# Side-chain changes in a minibinder against acetoacetate decarboxylase

The target was a bacterial acetoacetate decarboxylase. Its binding site combined leucine-rich strands with loops bearing tryptophans, arginines and accessible backbone groups.

Target sequence: MLPGTMTEALYPPPPWRLRGTVQAALWRVPRAALPGPLPDGAKPLGWGRSALLATVRADWQPGGDLAYGELVVAVPVRLGWQIGITTTAAWVDSPAALAGGRTLWAIPKRLGRFETADGRTTLTDADGPVAAVTDRPGRPWPLRLPVPLRVLQPDAGGVRITRAAATGRFRLGGPGWDFSPTGPLALLAGKRPLLALTLADAEARFGL

Starting minibinder, 68 residues: MTEEEQIKQLEKELKEAKENEATVEEAEALKQKAIKFAQNTNGSSEKFIKVFSMIAQLVMLLFPASSR

In silico complex, binder last:
Amino acid sequence: MLPGTMTEALYPPPPWRLRGTVQAALWRVPRAALPGPLPDGAKPLGWGRSALLATVRADWQPGGDLAYGELVVAVPVRLGWQIGITTTAAWVDSPAALAGGRTLWAIPKRLGRFETADGRTTLTDADGPVAAVTDRPGRPWPLRLPVPLRVLQPDAGGVRITRAAATGRFRLGGPGWDFSPTGPLALLAGKRPLLALTLADAEARFGL
Amino acid sequence: MTEEEQIKQLEKELKEAKENEATVEEAEALKQKAIKFAQNTNGSSEKFIKVFSMIAQLVMLLFPASSR
């Protein structure tokens, strides 16, 4: 199936119920290097000349409404009384996830390819290598905890707010993250995250 | 040492790190100790929240200390 040469890719209506594994990291970056755009009025979370940035790798497995690989770059933000994230870049390996994410949630998704070998997943896109995520095995915490989330996207005429929720078993201290020094995430190349975690056996709903 | 005793020891070390203006290296080492505890224990939701809160406080200590 060639992008842009056929009728639109079909995608399920919201909410999307997804199952899999989520790997996330939180980074300190210079405010001047924060990616964007952010919605009007949204303020990045941070202190002084530094702000937070998040990276999220999701491996959505069969058993939900879609199965696909995903990597997201997001800025934690405050908008009035709300705390949430603004996704500034996302790669997916599914035309359905691409079309749905753009249309339903105003997330700037583009196609990428994920390849996994020996616990390491690499992401490439049309411009070359982007990132790699190296799994660090371990025992997840036995109890499942809810993680509510708001996604706040700039959209024509304002802000698109998408509610999401996930549950999963937390595992702290991994994974490892590597970024191409010549790719779109070069600002993170060689840096150490403030925190990295995994949600094992994750169940997520998007578009509540 | 029991899991409860280990949590109390971590709380003590965190308090000392705040009071003594721990270096970046000391705060990072304590954060890694708390993460290792979390990786190796089967805790209740209360224990998880306590340990995660301590890790979050250490992240907050590391954030401004490294930006100058």
């Amino acid at each position: 199936m060639l992008p842009g040469t056929m009728t639109e890719a079909l995608y399920p209506p919201p909410p999307w119920r997804l199952r899999g594994t989520v790997q996330a990291a939180l980074w300190r970056v210079p405010r001047a290097a924060l990616p964007g755009p952010l919605p009007d009025g949204a303020k990045p979370l941070g202190w002084g000349r530094s702000a937070l940035l998040a990276t999220v790798r999701a491996d959505w497995q069969p058993g939900g409404d879609l199965a696909y690989g995903e990597l997201v770059v997001a800025v934690p933000v405050r908008l009035g009384w709300q705390i949430g994230i603004t996704t500034t870049a996302a790669w997916v390996d599914s035309p359905a996830a691409l079309a749905g994410g753009r249309t339903l949630w105003a997330i700037p998704k583009r196609l990428g390819r994920f390849e996994t070998a020996d616990g390491r997943t690499t992401l490439t896109d049309a411009d070359g290598p982007v990132a790699a995520v190296t799994d660090r095995p371990g025992r997840p915490w036995p109890l499942r905890l809810p993680v509510p989330l708001r996604v706040l996207q700039p959209d024509a005429g304002g802000v698109r707010i998408t509610r999401a929720a996930a549950t999963g078993r937390f595992r702290l201290g991994g994974p490892g993250w590597d970024f191409s020094p010549t790719g779109p995430l070069a600002l993170l190349a060689g840096k150490r995250p403030l925190l990295a975690l995994t949600l094992a056996d994750a169940e997520a709903r998007f578009g509540l | 040492m029991t899991e409860e005793e280990q949590i109390k020891q971590l709380e003590k070390e965190l308090k000392e790190a705040k009071e003594n203006e721990a270096t970046v290296e000391e705060a990072e080492a304590l954060k890694q100790k708390a993460i290792k505890f979390a990786q190796n224990t089967n805790g209740s939701s209360e224990k998880f929240i306590k340990v995660f809160s301590m890790i979050a406080q250490l992240v907050m200590l590391l954030f401004p200390a490294s930006s100058r």

The target's strands supplied Ser50, Leu145, Phe170, Leu194 and Leu195, along with Arg28, while its loops supplied Trp47, Trp141, Leu172 and Arg192. The binder faced them with helices 2 and 3 and the connecting loop.

Every effect reported here rested on a model's assessment of a predicted interface, so both structures and outcomes were computed rather than measured. Each candidate was made from, and compared with, the current lead, initially the starting design. All changes were in the binder, and target residues are identified as such.

## 1. Lys31Arg, Phe63Thr and Arg68Gln

Together, Lys31Arg, Phe63Thr and Arg68Gln were predicted to destabilize the complex and were dropped. In helix 3, Phe63 had nestled among target residues including Arg28, Trp47 and Leu52. Lys31 in helix 2 had hydrogen-bonded to the target's Leu194 backbone, whereas Arg68 had no consistent partner. The candidate could not be placed reliably. Small, polar threonine may have left the Phe63 site underfilled, although its effect was not isolated.

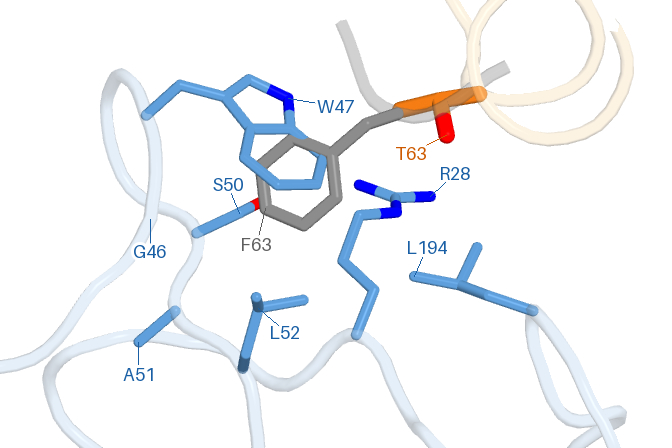
Phe63Thr is shown with the old side chain in gray, the new one in orange and target residues, including Arg28, Trp47 and Leu52, in blue. These views use one predicted model apiece and draw its polar contacts as dashes; the discussion ignores those that don't recur across predictions.

## 2. Ala38Val and Thr41Leu

Computed binding stayed about level with Ala38Val and Thr41Leu, and neither was kept. Ala38 in helix 2 and Thr41 in the loop had both rested against target Trp141. Larger hydrophobic groups brought no evident benefit beside this ring, but the candidate's placement was too uncertain to show why.

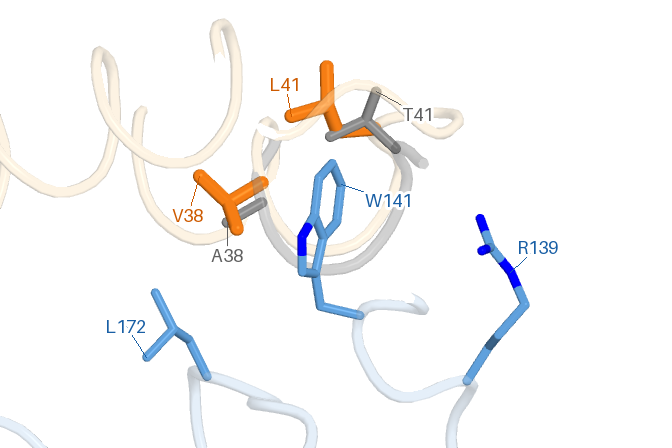
Thr41Leu and Ala38Val are shown with target Arg139, Trp141 and Leu172.

## 3. Ile35Arg and Phe52Asn

With Ile35Arg and Phe52Asn, computed binding went down, so the current lead stood. Ile35 and Phe52 had converged on target Leu172 from helices 2 and 3. No dependable binding geometry emerged, but charged and polar replacements would be expected to cover a leucine poorly.

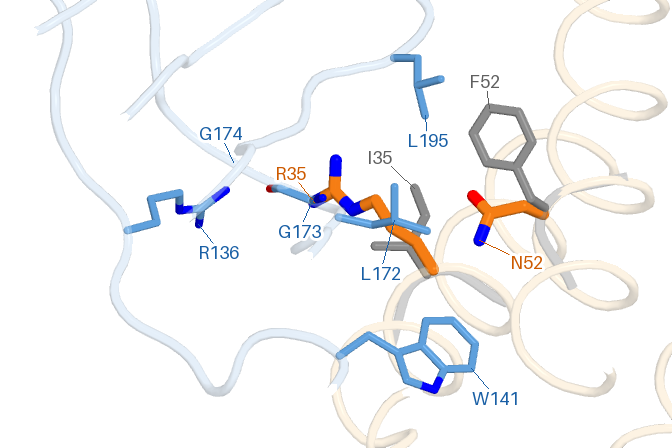
Ile35Arg and Phe52Asn are overlaid on the earlier pose, near target Trp141, Leu172 and Leu195.

## 4. Gly43Leu and Lys47Asp

Gly43Leu with Lys47Asp left predicted stability essentially unchanged and was not adopted. Loop residue Gly43 had grazed target Trp141 and Pro142, and the leucine grazed only the tryptophan. Asp47 in helix 3 lost the lysine's marginal contact with that ring, and Thr41 no longer leaned on it. These contacts appeared to matter little in this setting.

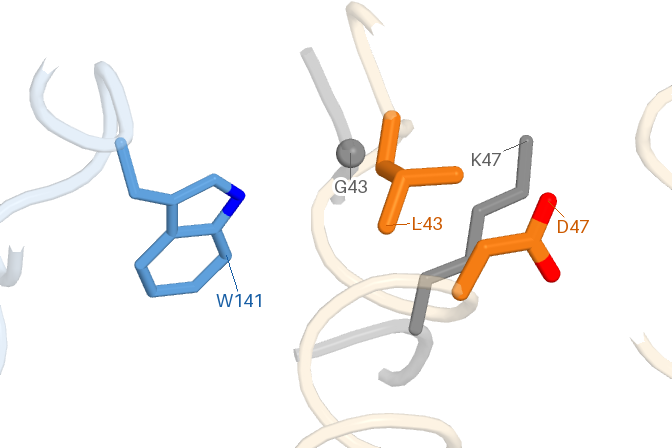
Gly43Leu and Lys47Asp are shown beside target Trp141.

## 5. Ser66Ala

Ser66Ala made no appreciable difference to computed binding, and the current lead was retained. Near the end of helix 3, the Ser66 backbone had hydrogen-bonded to target Arg28, while the alanine had no persistent contact. The bond therefore seemed dispensable.

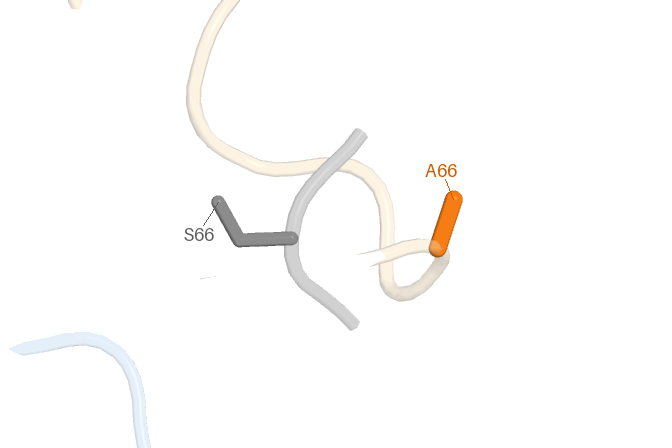
Ser66Ala is shown with the old binder overlaid on the new pose and no target residue close enough to draw.

## 6. Gly43Ala and Val59Phe

The pairing of Gly43Ala and Val59Phe was predicted to destabilize the complex and was set aside. Gly43 had been peripheral, whereas Val59 in helix 3 had sat against target Leu194. A phenyl ring may have been too bulky there, but without a reliable placement, an effect of the loop change remained possible too.

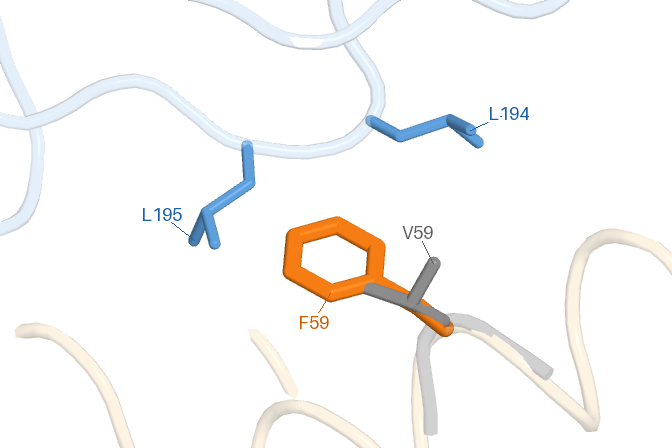
Val59Phe is superimposed on the earlier pose beside target Leu194 and Leu195.

## 7. Gln39Met, Lys47Arg and Phe48Asp

Computed binding fell with Gln39Met, Lys47Arg and Phe48Asp, leaving the starting design in front. Phe48 in helix 3 had lain against target Trp141, Leu145 and Phe170, a nonpolar patch ill suited to a carboxylate. Gln39 in helix 2 had hydrogen-bonded to the target's Leu172 backbone through an amide that methionine lacks, and Lys47 had been marginal. Either of the first two losses could have mattered, though the new geometry was unresolved.

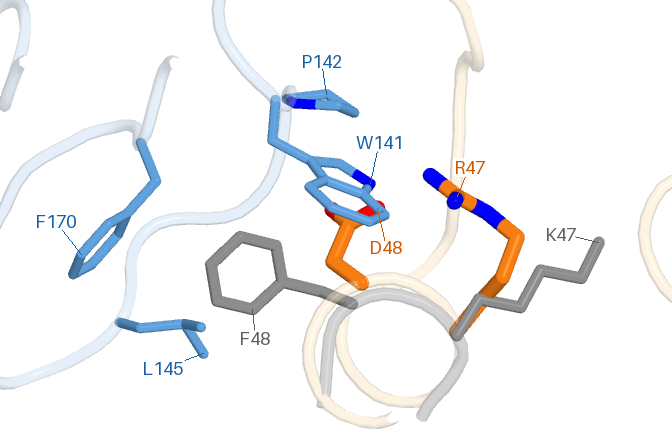
Phe48Asp and Lys47Arg are overlaid on the earlier pose with target Trp141, Pro142, Leu145 and Phe170.

## 8. Ser45Arg and Ser67Glu

Ser45Arg and Ser67Glu were predicted to stabilize the complex, and this candidate became the current lead. The serines, at opposite ends of helix 3, had only brushed the target. Arg45 now lay against target Leu143 and Leu145, and Glu67 hydrogen-bonded to target Ser50. Leu62 also met target Leu194, while Phe63 drew away from target Gly46 and Ala51. The longer side chains plausibly reached surfaces that serine could not, although their contributions were not separated.

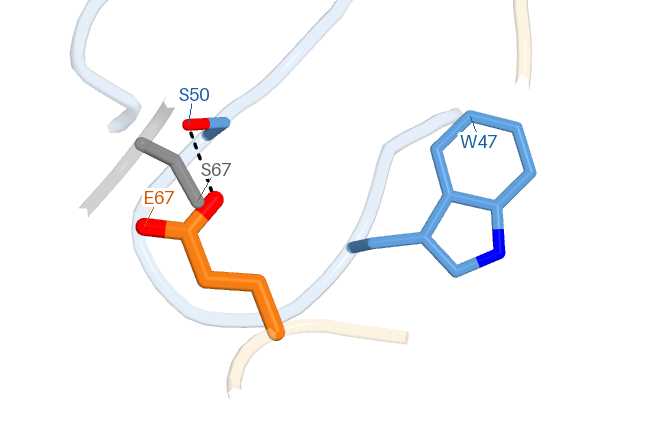
Ser67Glu is shown with target Trp47 and Ser50, the old binder overlaid on the new pose.

## 9. Thr41Ser and Phe63Leu

Introducing Thr41Ser and Phe63Leu sent computed binding down, and both were discarded. Position 41 remained at the fringe, near target Trp141. Leu63 kept the contact with target Arg28 but lost those with target Trp47, Ser50, Leu52 and Leu194. Gln39 and Leu62 also lost packing, while Ser66 gained a hydrogen bond to target Arg28. The shorter, branched leucine probably could not span the site.

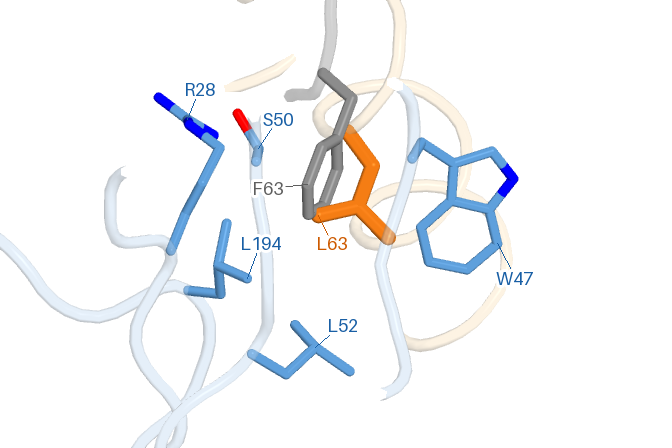
Phe63Leu is shown among target Arg28, Trp47, Ser50, Leu52 and Leu194.

## 10. Glu28Trp, Gln39Tyr and Asn42Ala

The candidate carrying Glu28Trp, Gln39Tyr and Asn42Ala was predicted to form a less stable complex and went no further. Glu28 in helix 2 had formed a salt bridge with target Arg192. Gln39 had hydrogen-bonded to the target's Leu172 backbone, and loop residue Asn42 to target Arg139. Replacing these polar groups together may explain the decline, but the model offered no trustworthy arrangement.

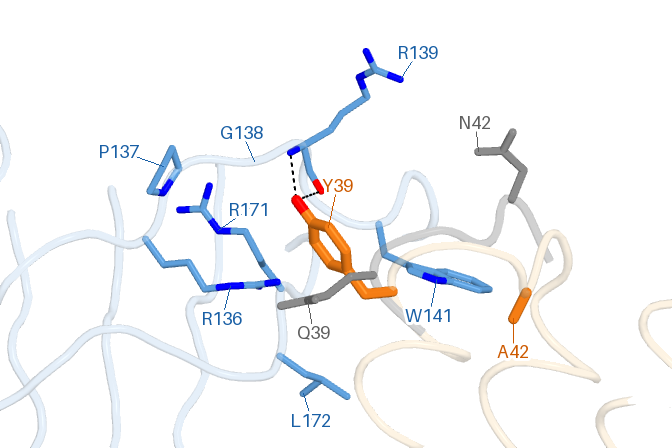
Gln39Tyr and Asn42Ala are shown with target residues including Arg139, Trp141 and Leu172.

## 11. Ser44Lys, Lys47Arg and Glu67Thr

Computed binding dropped sharply with Ser44Lys, Lys47Arg and Glu67Thr, and none was retained. Ser44 in the loop had skimmed target Trp141 and Leu143, Lys47 had lacked a regular partner, and Glu67 had bonded to target Ser50. The candidate's position was uncertain. Shortening residue 67 may have broken that bond, and added positive charge may have suited the arginine-bearing site poorly.

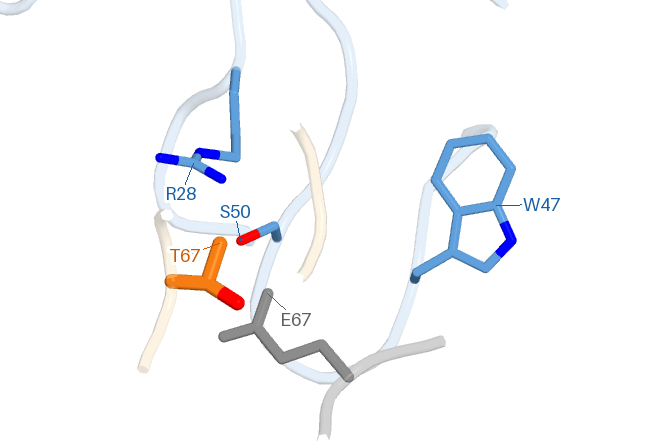
Glu67Thr is superimposed on the earlier pose near target Arg28, Trp47 and Ser50.

## 12. Arg45Trp, Phe63Gly and Arg68His

Arg45Trp, Phe63Gly and Arg68His were jointly predicted to destabilize the complex, so the current lead held. Arg45 had covered target Leu143 and Leu145, Phe63 had filled the site around target Trp47 and Leu52, and Arg68 had only brushed that tryptophan. Glycine removes side-chain packing and tends to weaken helices, making it a plausible contributor, though no reliable structure supported this.

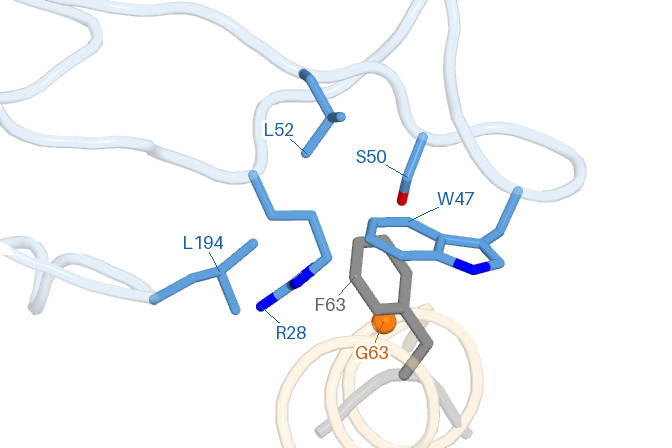
Phe63Gly is shown with target Arg28, Trp47, Ser50, Leu52 and Leu194.

## 13. Ile35Trp, Gly43Tyr and Phe48Gly

Strong destabilization was predicted for Ile35Trp, Gly43Tyr and Phe48Gly, which were rejected. Ile35 had touched target Leu172, Phe48 had covered target Trp141, Leu145 and Phe170, and Gly43 had made no lasting contact. The changes may have crowded one hydrophobic contact while emptying another, but the binder could not be positioned with confidence.

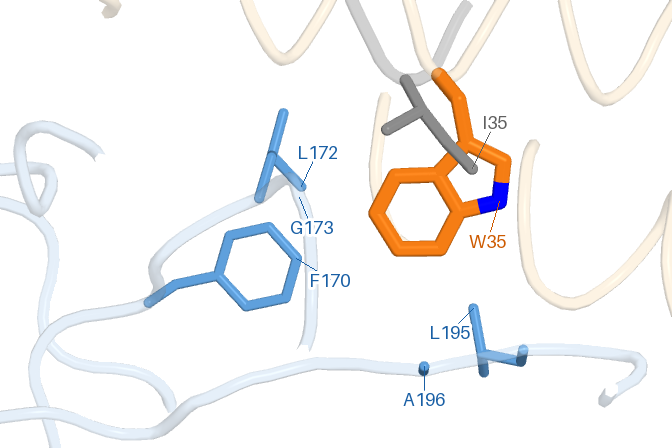
Ile35Trp is shown with target residues including Phe170, Leu172 and Leu195.

## 14. Lys31Val and Ile55Phe

Lys31Val and Ile55Phe drove computed binding far down and were not carried forward. Valine could not reproduce the hydrogen bond from Lys31 to the target's Leu194 backbone. Ile55 in helix 3 had lightly touched target Leu172 and Leu195, which did not necessarily mean there was room for a ring. Both explanations remained tentative because the binding mode was poorly defined.

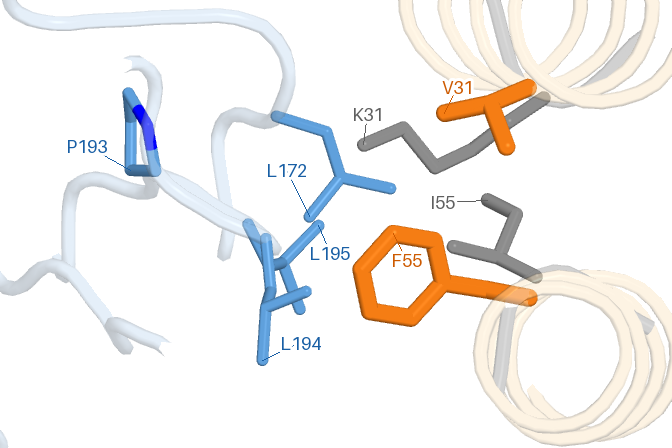
Lys31Val and Ile55Phe are overlaid on the earlier pose with target Leu172, Pro193, Leu194 and Leu195.

## 15. Gly43Leu, Ala56Leu and Ser66Ala

Computed binding went up greatly with Gly43Leu, Ala56Leu and Ser66Ala, making this candidate the current lead. None of the replaced residues had held a consistent contact. The Leu43 backbone now hydrogen-bonded to target Trp141, Leu56 in helix 3 grazed target Leu195, and Ala66 rested on target Arg28. In addition, Arg45 bonded to the target's Arg144 backbone, Ile49 met target Leu145 and Phe52 reached target Phe170, although Met60 left target Trp47.

Gly43Leu and Ser66Ala had brought no gain in candidates 4 and 5. The improvement might therefore have reflected Leu56, or a closer overall fit that required the combination and the newer background.

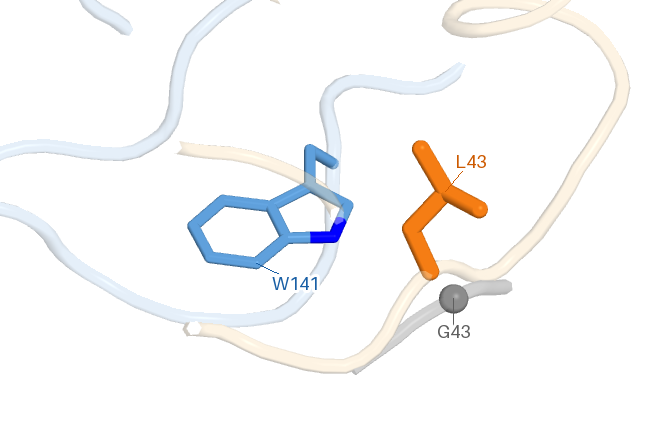
Gly43Leu is shown beside target Trp141.

## 16. Phe63Met

On its own, Phe63Met was predicted to stabilize the complex, and it was incorporated into the current lead. Methionine preserved the contacts with target Arg28, Trp47, Ser50, Ala51 and Leu52, giving up target Leu194 and reaching target Gly46. Elsewhere, Gln39 gained a hydrogen bond to the target's Gly173 backbone, and Val59 met target Leu195. An aromatic ring was thus unnecessary here. A long, flexible chain apparently followed the surface in a way that the leucine of candidate 9 had not.

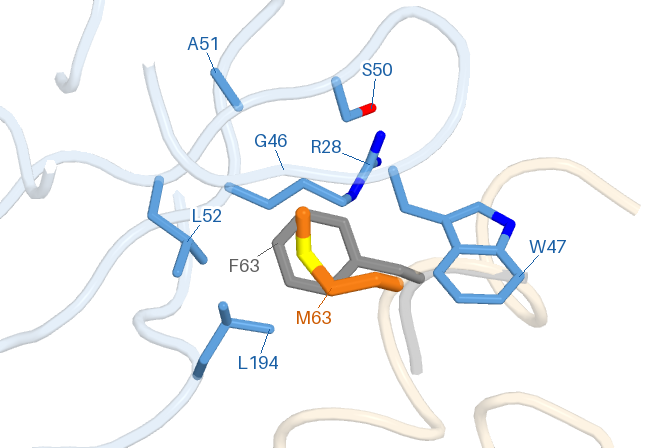
Phe63Met is shown among target residues including Arg28, Gly46, Trp47 and Leu52.

## 17. Glu28Ser, Ile35Leu and Phe48Tyr

Glu28Ser, Ile35Leu and Phe48Tyr were predicted to destabilize the complex severely, and the current lead was kept. Ser28 lost the contact with target Arg192, while Leu35 still met target Leu172. Tyr48 stayed against target Trp141, Leu145 and Leu172 but no longer reached target Phe170. The bonds from Gln39 and Glu67 to the target's Gly173 and Ser50 backbones also disappeared, as did the contact of Val59 with target Leu195. A hydroxyl in a nonpolar patch may have shifted the binder, but no single change could be blamed.

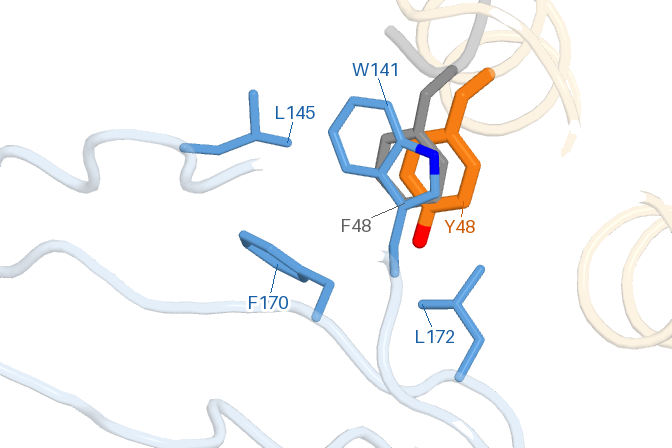
Phe48Tyr is shown with target Trp141, Leu145, Phe170 and Leu172.

## The resulting design

Candidate 16 ranked best overall, with computed binding far above that of the starting design. It carried Gly43Leu, Ser45Arg, Ala56Leu, Phe63Met, Ser66Ala and Ser67Glu, and its interface was predicted with confidence.

Final sequence: MTEEEQIKQLEKELKEAKENEATVEEAEALKQKAIKFAQNTNLSREKFIKVFSMILQLVMLLMPAAER

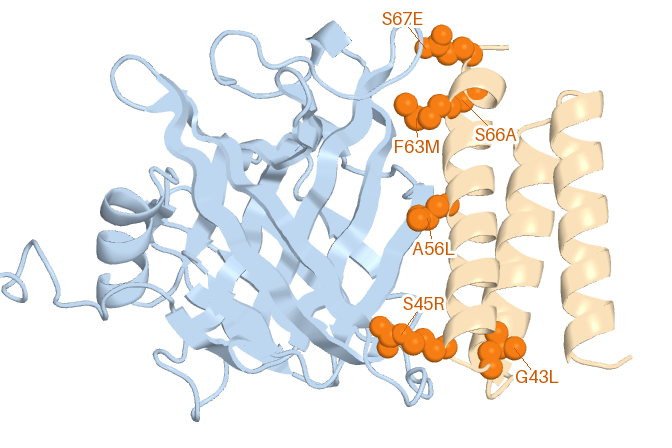
The whole final complex is shown with the target in pale blue, the binder in pale orange and side chains that differ from the start as orange spheres.

## What the predictions favored

The predictions favored a hydrophobic binder face in which Ile35, Phe48, Ile49 and Phe52 covered the target's Trp141, Leu145, Phe170 and Leu172, while Val59 and Leu62 met target Leu194. Position 63 suited a long nonpolar side chain, with methionine ahead of phenylalanine. Leu43, Leu56 and Ala66 were favored as a group.

Longer polar residues framed this face. Lys31 and Gln39 bonded to the target's backbone, and Glu28 lay against target Arg192. At the ends of helix 3, Arg45 and Glu67 combined packing with hydrogen bonds near target Arg144 and Ser50, respectively.

Disfavored candidates carried polar groups at 35, 48 or 52, glycine at 48, shorter residues at 63, or bulky rings at 35, 55 or 59, or else replaced the framing polar residues. Because these changes all came in combinations, they indicated patterns to avoid rather than penalties established for single residues.